A glycine in a loop between helices, flanked by threonine and leucine, leaves an opening with no side chain on the surface of the target, an anti-sigma factor antagonist from an Actinomycetes bacterium. The binder is an antibody Fv with a heavy chain (HC) and a light chain (LC), each numbered sequentially. Structures here are predicted, and every verdict on binding is computed from them rather than measured.

Target sequence: MELVIDKTTTDGALVIRVNGELDVYTAPQLKNALSEGASQGHHSLVIDLTCVGFLDSTALGVLVGGQKQMEAEAVRLSLVITDPNLAKIFRITGLDGLFEIYSSVSEAINRGQVAAD

Starting design: VH: DVQLQESGPSLVKPSQTLSLTCSVTGDLIRMNDLSWIRKFPGNRLEYMGYVDYDGETWYNPSLKSRISITRDTSKNQYYLDLNSVTTEDTATYYCANKHLEYWGQGTLVTVSA VL: DIVLTQSPATLSVTPGNSVSLSCRASQSVLFQLHWYQQKSHESPRLLIKFAMFTNSGIPSRFSGSGSGTDFTLSINSVETEDFGMYFCQQGLGGGRTFGGGTKLEIK

Folding the sequences together gives this model.
């Protein structure tokens, strides 16, 4: 299945919306989007995963690498997840202890503004 | 913040069942999962197993026929049963959360005739 | 099972100097490698999660690096409270294993 990535800027945050499946074949597109977003001077990046149907260990590795890159550049990274099966992946891997995870983009942006303060 | 405390006997005879309780207090939303770990004399740590948020368990294959991990969510308590113990099961036993971020203080269990 | 080999077994250091502790995995664990400190009569304390992320409340002199099979815990300017045992641990689901430990002691 082909991955589609849309980028928008909302209230000073870059929102990266991902549609499709994240696996070894598609994860490089997400990696590139994160690198581009970090280089563009945003203080907050939100990855909207609400339209992601599948996510494997390669995709998780890209997200982990992205978190470290964002910390080095003082950019806040947030994830938006609503699918219970996807949320369980983050829970069983323990990555819910690493990432800020929200149920909506608006929540991620509002909490981002508070945390950046 | 989450607090964990192990309780149970400090001495168990060979061939008996070792039974321990982990009592959890504090921010219980973060404690849907619980793990058991033990530390042998000589500083070797062994991950024993877990029970997760939906009640599924995983057990270390070296212990699989002897170990049971259960929970009582109404009491915020988790239980370890280890059957048919030998002196090689002498260790300090810990409970910890999913991320091994919060640990109990540990309880030394000696298996001796 | 994934075997974690820590080296050296014992590391003697004068306070103020920097050290590096090694953990090698028998097969790739990607970034699922975590570091713990355990002092005498205390429970393990999580220092570094996912190879490179310092846990909340851990002094900035602790840092982690590596991926795949080779991992390093670095302590810049060791302080007297840092002496004790250090363990690496792989995974966060089933099949978790620990390394044999490195004892950090005063020289």

The glycine is target G94. At the start, the LC packs against target residues including V64, L95 and L98, while the HC meets target R91, G94 and D96. Each step makes one or more swaps in the running best and is compared with it.

## Step 1: LC F53Y

Q: What does LC F53Y do in CDR-L2?

A: It is predicted to be severely damaging. LC F53 lies against target V64, Q67, K68, E71 and L98, whereas the tyrosine variant cannot be placed on the target with confidence. Tyrosine adds only a hydroxyl, which may be crowded here or lose its water without finding a partner. The starting design stays.

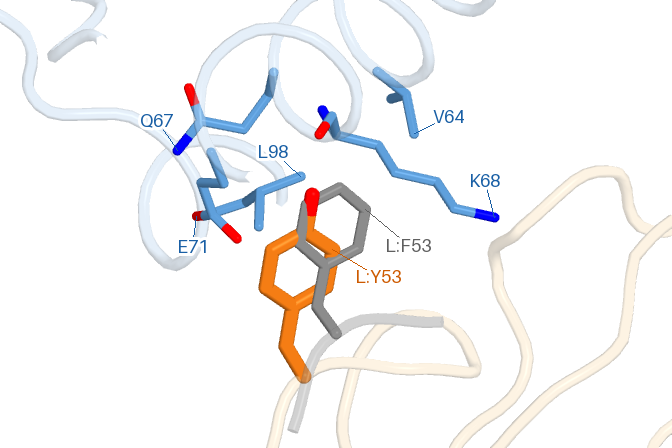
LC F53Y beside target V64, Q67, K68, E71 and L98, with the old side chain gray, the new one orange and target residues blue. In every panel, a dashed line is a polar contact in that particular model; the text goes by what most predictions agree on, which may be fewer bonds.

## Step 2: HC Y53D and LC G94L

Q: How does the design respond to HC Y53D with LC G94L?

A: The pair is expected to enhance affinity. HC Y53, in CDR-H2, rests on target R91, but the aspartate makes no lasting contact. LC position 94, in CDR-L3, has none before or after. The contacts do not explain the gain, and neither swap can be credited alone. Both enter the running best.

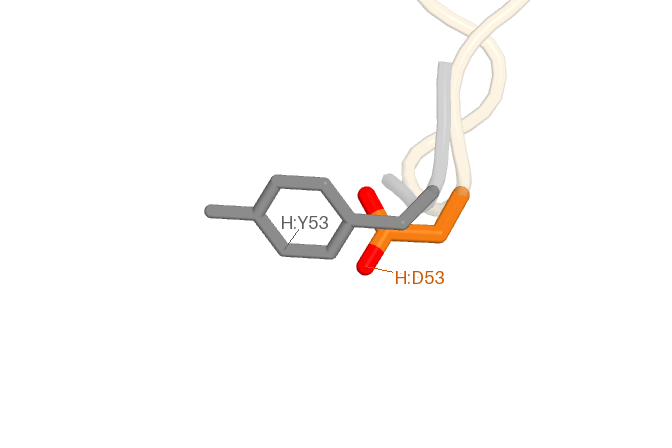
HC Y53D, with the old binder overlaid on the new pose and no target residue near enough to draw.

## Step 3: HC Y102F and LC F31M

Q: What follows from combining HC Y102F and LC F31M?

A: Reduced affinity is expected. In the running best, LC F31 of CDR-L1 spreads over target L60, G61, V64 and L95. Methionine retains only V64, and neighbouring LC Q32 loses target T93. HC position 102, in CDR-H3, has no steady contact either way. The lost ring is the likelier cause, since a flexible chain covers a broad nonpolar patch less well. Neither swap is kept.

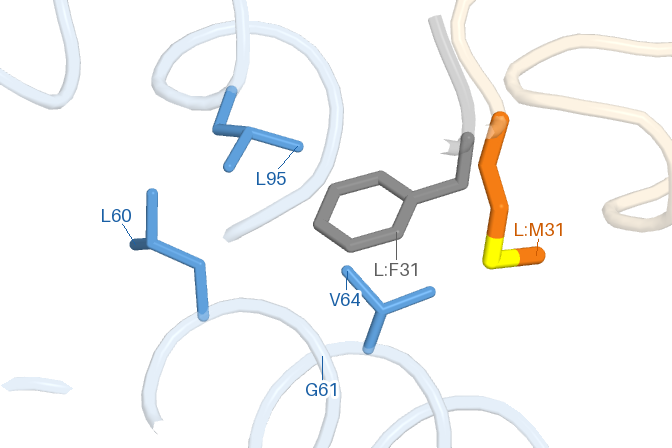
LC F31M with target L60, G61, V64 and L95.

## Step 4: HC R30T and LC F31L

Q: How do HC R30T and LC F31L fare together?

A: They are predicted to be damaging. Threonine gives up the contact between HC R30, in CDR-H1, and target A116. Leucine at LC 31, like methionine, reaches only target V64. The repeated pattern suggests that greasiness without a flat ring is insufficient, although the HC swap may contribute. Both are dropped.

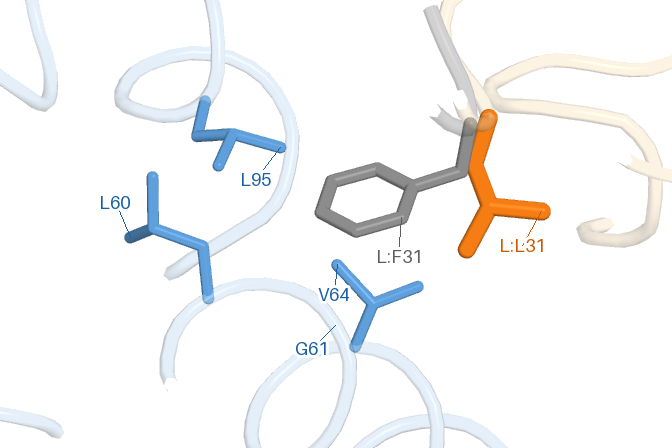
LC F31L with target L60, G61, V64 and L95.

## Step 5: HC R30L and HC K98I

Q: What happens when HC R30L and HC K98I replace positive charges with hydrocarbon?

A: The swaps are predicted to be tolerated, with little net change. HC 30 loses target A116, and HC 98, in CDR-H3, loses its salt bridge to target D96. The pose shifts, separating HC H99 from target G97 and LC Q32 from target T93. Meanwhile, HC D53 and D54 form salt bridges with target R91 and K88, respectively, which may offset the losses. The running best stands.

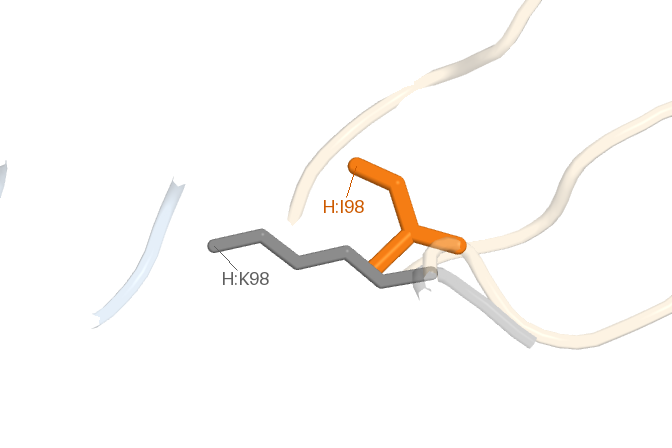
HC K98I, with the old binder overlaid on the new pose and no target residue within drawing range.

## Step 6: HC R30I and LC G93E

Q: What is the effect of HC R30I plus LC G93E?

A: Affinity is expected to stay about the same. Isoleucine at HC 30 makes no lasting contact in place of arginine's with target A116. LC G93, in CDR-L3, only grazes target I92, and glutamate finds no steady partner. Neither position seems to contribute much in this pose, and the swaps are not carried forward.

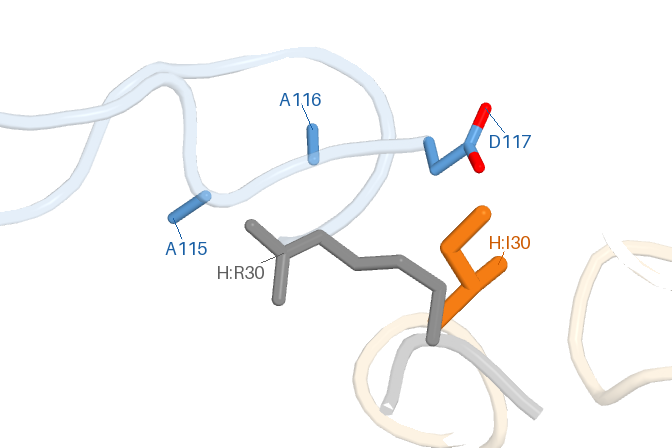
HC R30I near target A115, A116 and D117.

## Step 7: LC F50L

Q: How does LC F50L affect binding?

A: It is expected to reduce affinity sharply. LC F50, in CDR-L2, covers target G94, L95 and L98; with leucine, no reliable pose emerges. A flat ring can lie close to a glycine backbone while touching the nearby leucines, a fit that a branched side chain probably cannot reproduce. Phenylalanine stays.

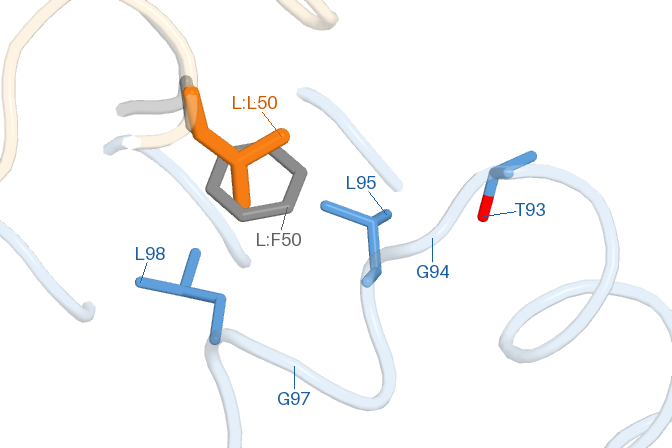
LC F50L among target T93, G94, L95, G97 and L98.

## Step 8: HC R30L

Q: What does HC R30L do by itself?

A: It is predicted to be tolerated, with essentially no change. The contact with target A116 disappears and nothing replaces it, suggesting that this touch near the target's C-terminus is dispensable. That also strengthens the case that LC F31L causes the loss in step 4. The running best is unchanged.

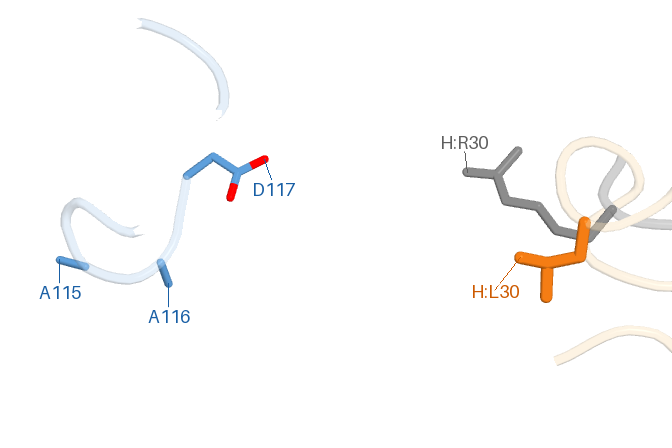
HC R30L near target A115, A116 and D117.

## Step 9: LC Q32A and LC L92Y

Q: What comes of pairing LC Q32A with LC L92Y?

A: The pair is predicted to be strongly advantageous. LC Q32, in CDR-L1, packs against target T93, which alanine merely brushes. LC L92, in CDR-L3, has no stable contact, but tyrosine settles on target I92 and T93.

The pose shifts so that LC L30 gains target T93, LC F50 gains target G97 and LC M52 gains target V64, while the salt bridge from HC K98 to target D96 is lost. Trimming one side chain may make room for the new ring and closer packing, but the swaps are not tested separately. Both join the running best.

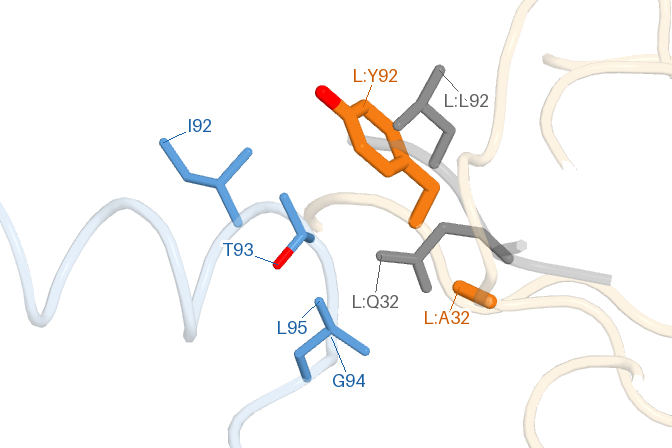
LC Q32A and LC L92Y with target I92, T93, G94 and L95.

## Step 10: LC F31L and LC Y92P

Q: Where do LC F31L and LC Y92P take the design?

A: Together they are expected to reduce affinity. LC F31 now touches target G61 and V64, and leucine keeps only V64. Proline at LC 92 meets target T93 and G94 but leaves I92. The pose moves, and the contacts that LC L30, F50 and M52 gained in step 9 vanish. HC K98 and H99 engage target D96, apparently without making up for this. Either lost ring could be responsible, and both swaps are discarded.

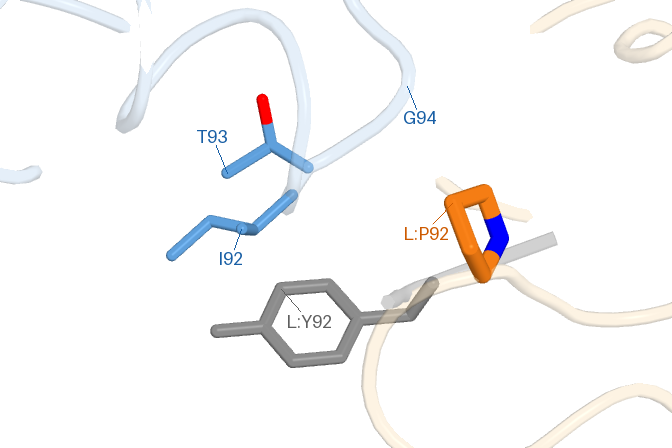
LC Y92P beside target I92, T93 and G94.

## Step 11: LC T54R and LC G93Q

Q: What results from LC T54R with LC G93Q?

A: The combination is predicted to be damaging. LC 54, in CDR-L2, has no steady contact as either residue. LC G93 now forms a backbone-to-backbone hydrogen bond with target I92, which the glutamine variant lacks. The gains at LC L30, F50 and M52 again disappear. LC L30 moves to target S57, HC H99 meets target G94, and HC K98 regains its salt bridge.

Glycine may allow a backbone shape that this pose needs; glutamate is tolerated in step 6, before the bond exists. LC T54R could also contribute. Neither swap is retained.

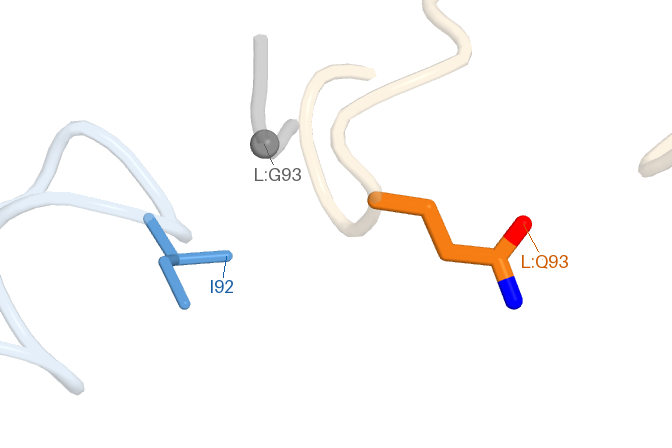
LC G93Q next to target I92.

## Step 12: LC L30D and LC G91I

Q: How does the interface take LC L30D and LC G91I?

A: A large reduction in affinity is expected. LC L30, in CDR-L1, rests on target T93, whereas aspartate only skims target S57. LC G91, in CDR-L3, lightly touches target G94, and isoleucine makes only glancing contact with target I92, T93 and G94.

As the pose shifts, HC H99 gains target D96, but LC F50 loses target G97, LC M52 loses V64 and LC Y92 loses T93. Charge in place of nonpolar packing, or bulk in a tight spot, could each explain this. The running best holds.

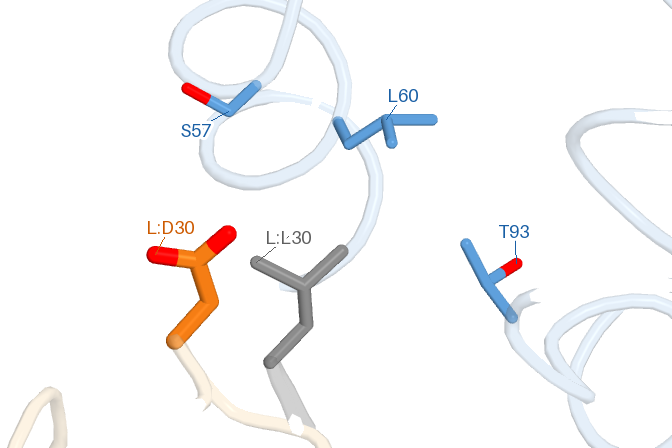
LC L30D with target S57, L60 and T93.

## Step 13: LC F50A

Q: What does LC F50A change?

A: Predicted affinity is reduced. The ring spans target G94, L95, G97 and L98, while alanine reaches only L98. LC L30 also leaves target T93, though HC H99 gains a hydrogen bond to target D96. The penalty is milder than leucine's in step 7, so size alone seems a poor guide, although the parent designs differ. The swap is set aside.

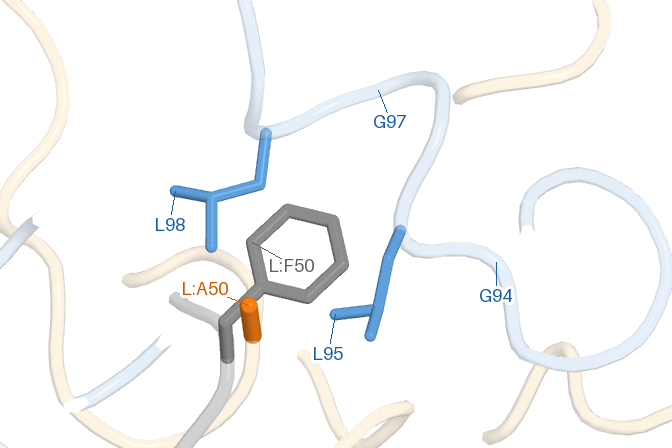
LC F50A with target G94, L95, G97 and L98.

## Step 14: HC H99Q

Q: What is the result of HC H99Q in CDR-H3?

A: This swap is predicted to be advantageous. Histidine and glutamine both just graze target G97, so the contacts do not account for the improvement. A flexible, neutral amide may simply sit more easily at the interface edge. The variant becomes the running best.

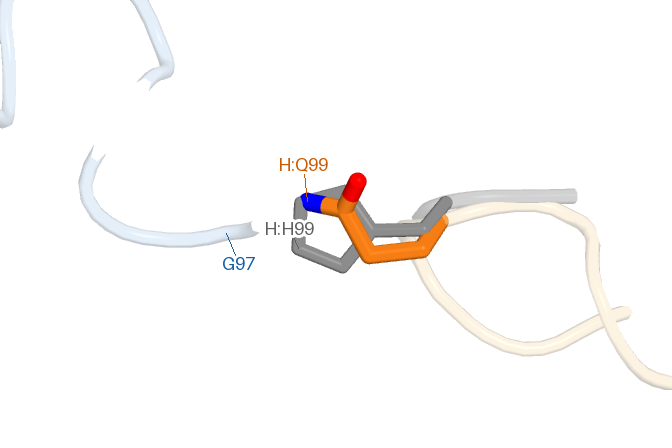
HC H99Q near target G97.

## Step 15: LC F50V and LC G91R

Q: How do LC F50V and LC G91R perform together?

A: They are predicted to be highly damaging. Valine keeps target L98 but gives up G94, L95 and G97. Arginine at LC 91 only skims target I92, T93 and G94. LC M52 gains packing on target K68, but LC L30 loses target T93 and LC Y92 loses target I92. The missing ring probably matters, and bulk at LC 91 may add to the cost. Neither swap is adopted.

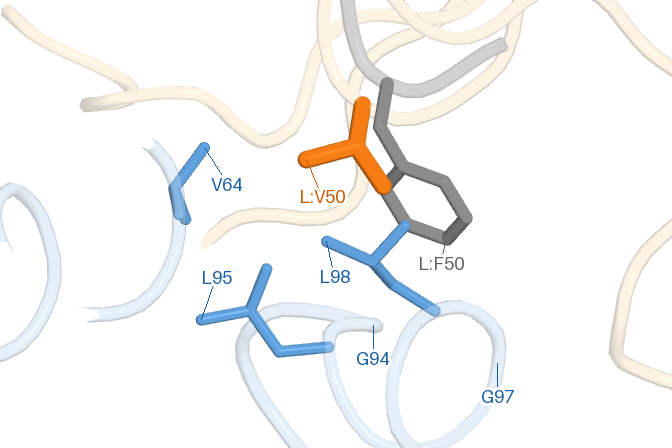
LC F50V with target V64, G94, L95, G97 and L98.

## Step 16: LC F50K and LC G93T

Q: What do LC F50K and LC G93T bring?

A: Affinity is expected to fall steeply. In the running best, LC F50 covers target G94, L95, G97 and L98, and LC G93 bonds to the target I92 backbone. The variant has no dependable pose in which to read contacts. Lysine would bring charge to a nonpolar patch, and threonine would restrict the loop, so either could be at fault. Both are rejected.

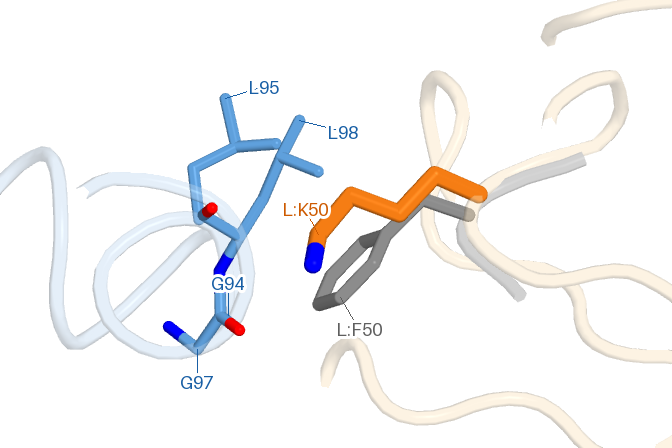
LC F50K, overlaid on the earlier design's pose, with target G94, L95, G97 and L98.

## The resulting design

The overall best is the design from step 14, carrying HC Y53D and H99Q with LC Q32A, L92Y and G94L. It has a confidently modelled interface and is predicted to bind far better than the start.

Final design: VH: DVQLQESGPSLVKPSQTLSLTCSVTGDLIRMNDLSWIRKFPGNRLEYMGYVDDDGETWYNPSLKSRISITRDTSKNQYYLDLNSVTTEDTATYYCANKQLEYWGQGTLVTVSA VL: DIVLTQSPATLSVTPGNSVSLSCRASQSVLFALHWYQQKSHESPRLLIKFAMFTNSGIPSRFSGSGSGTDFTLSINSVETEDFGMYFCQQGYGLGRTFGGGTKLEIK

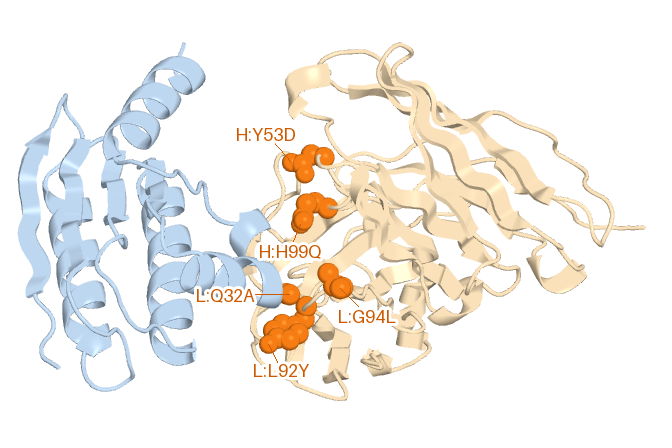
The whole final complex, with the target pale blue, the binder pale orange and side chains that differ from the start as orange spheres.

## What this target wants

The predictions favor an interface carried by the light chain and rich in aromatic rings. Phenylalanine suits LC 50 over target G94, L95, G97 and L98, LC 53 along target V64, Q67, K68, E71 and L98, and LC 31 over target G61 and V64. Tyrosine at LC 92, paired with a small alanine at LC 32, covers target I92 and T93.

Nonpolar LC L30 and M52 add packing on target T93 and V64, respectively. Backbone hydrogen bonds join LC M52 to target K68 and LC G93 to target I92. On the heavy chain, glutamine is favored over histidine at HC 99, while HC R30 and the salt bridge to target D96 appear dispensable.

The predictions argue most directly against losing the ring at LC 50 or adding a hydroxyl at LC 53. On the evidence of paired swaps, they also discourage aliphatic replacements at LC 31, proline at LC 92, a negative charge at LC 30, and side chains in place of the glycines at LC 91 and, in the final pose, LC 93.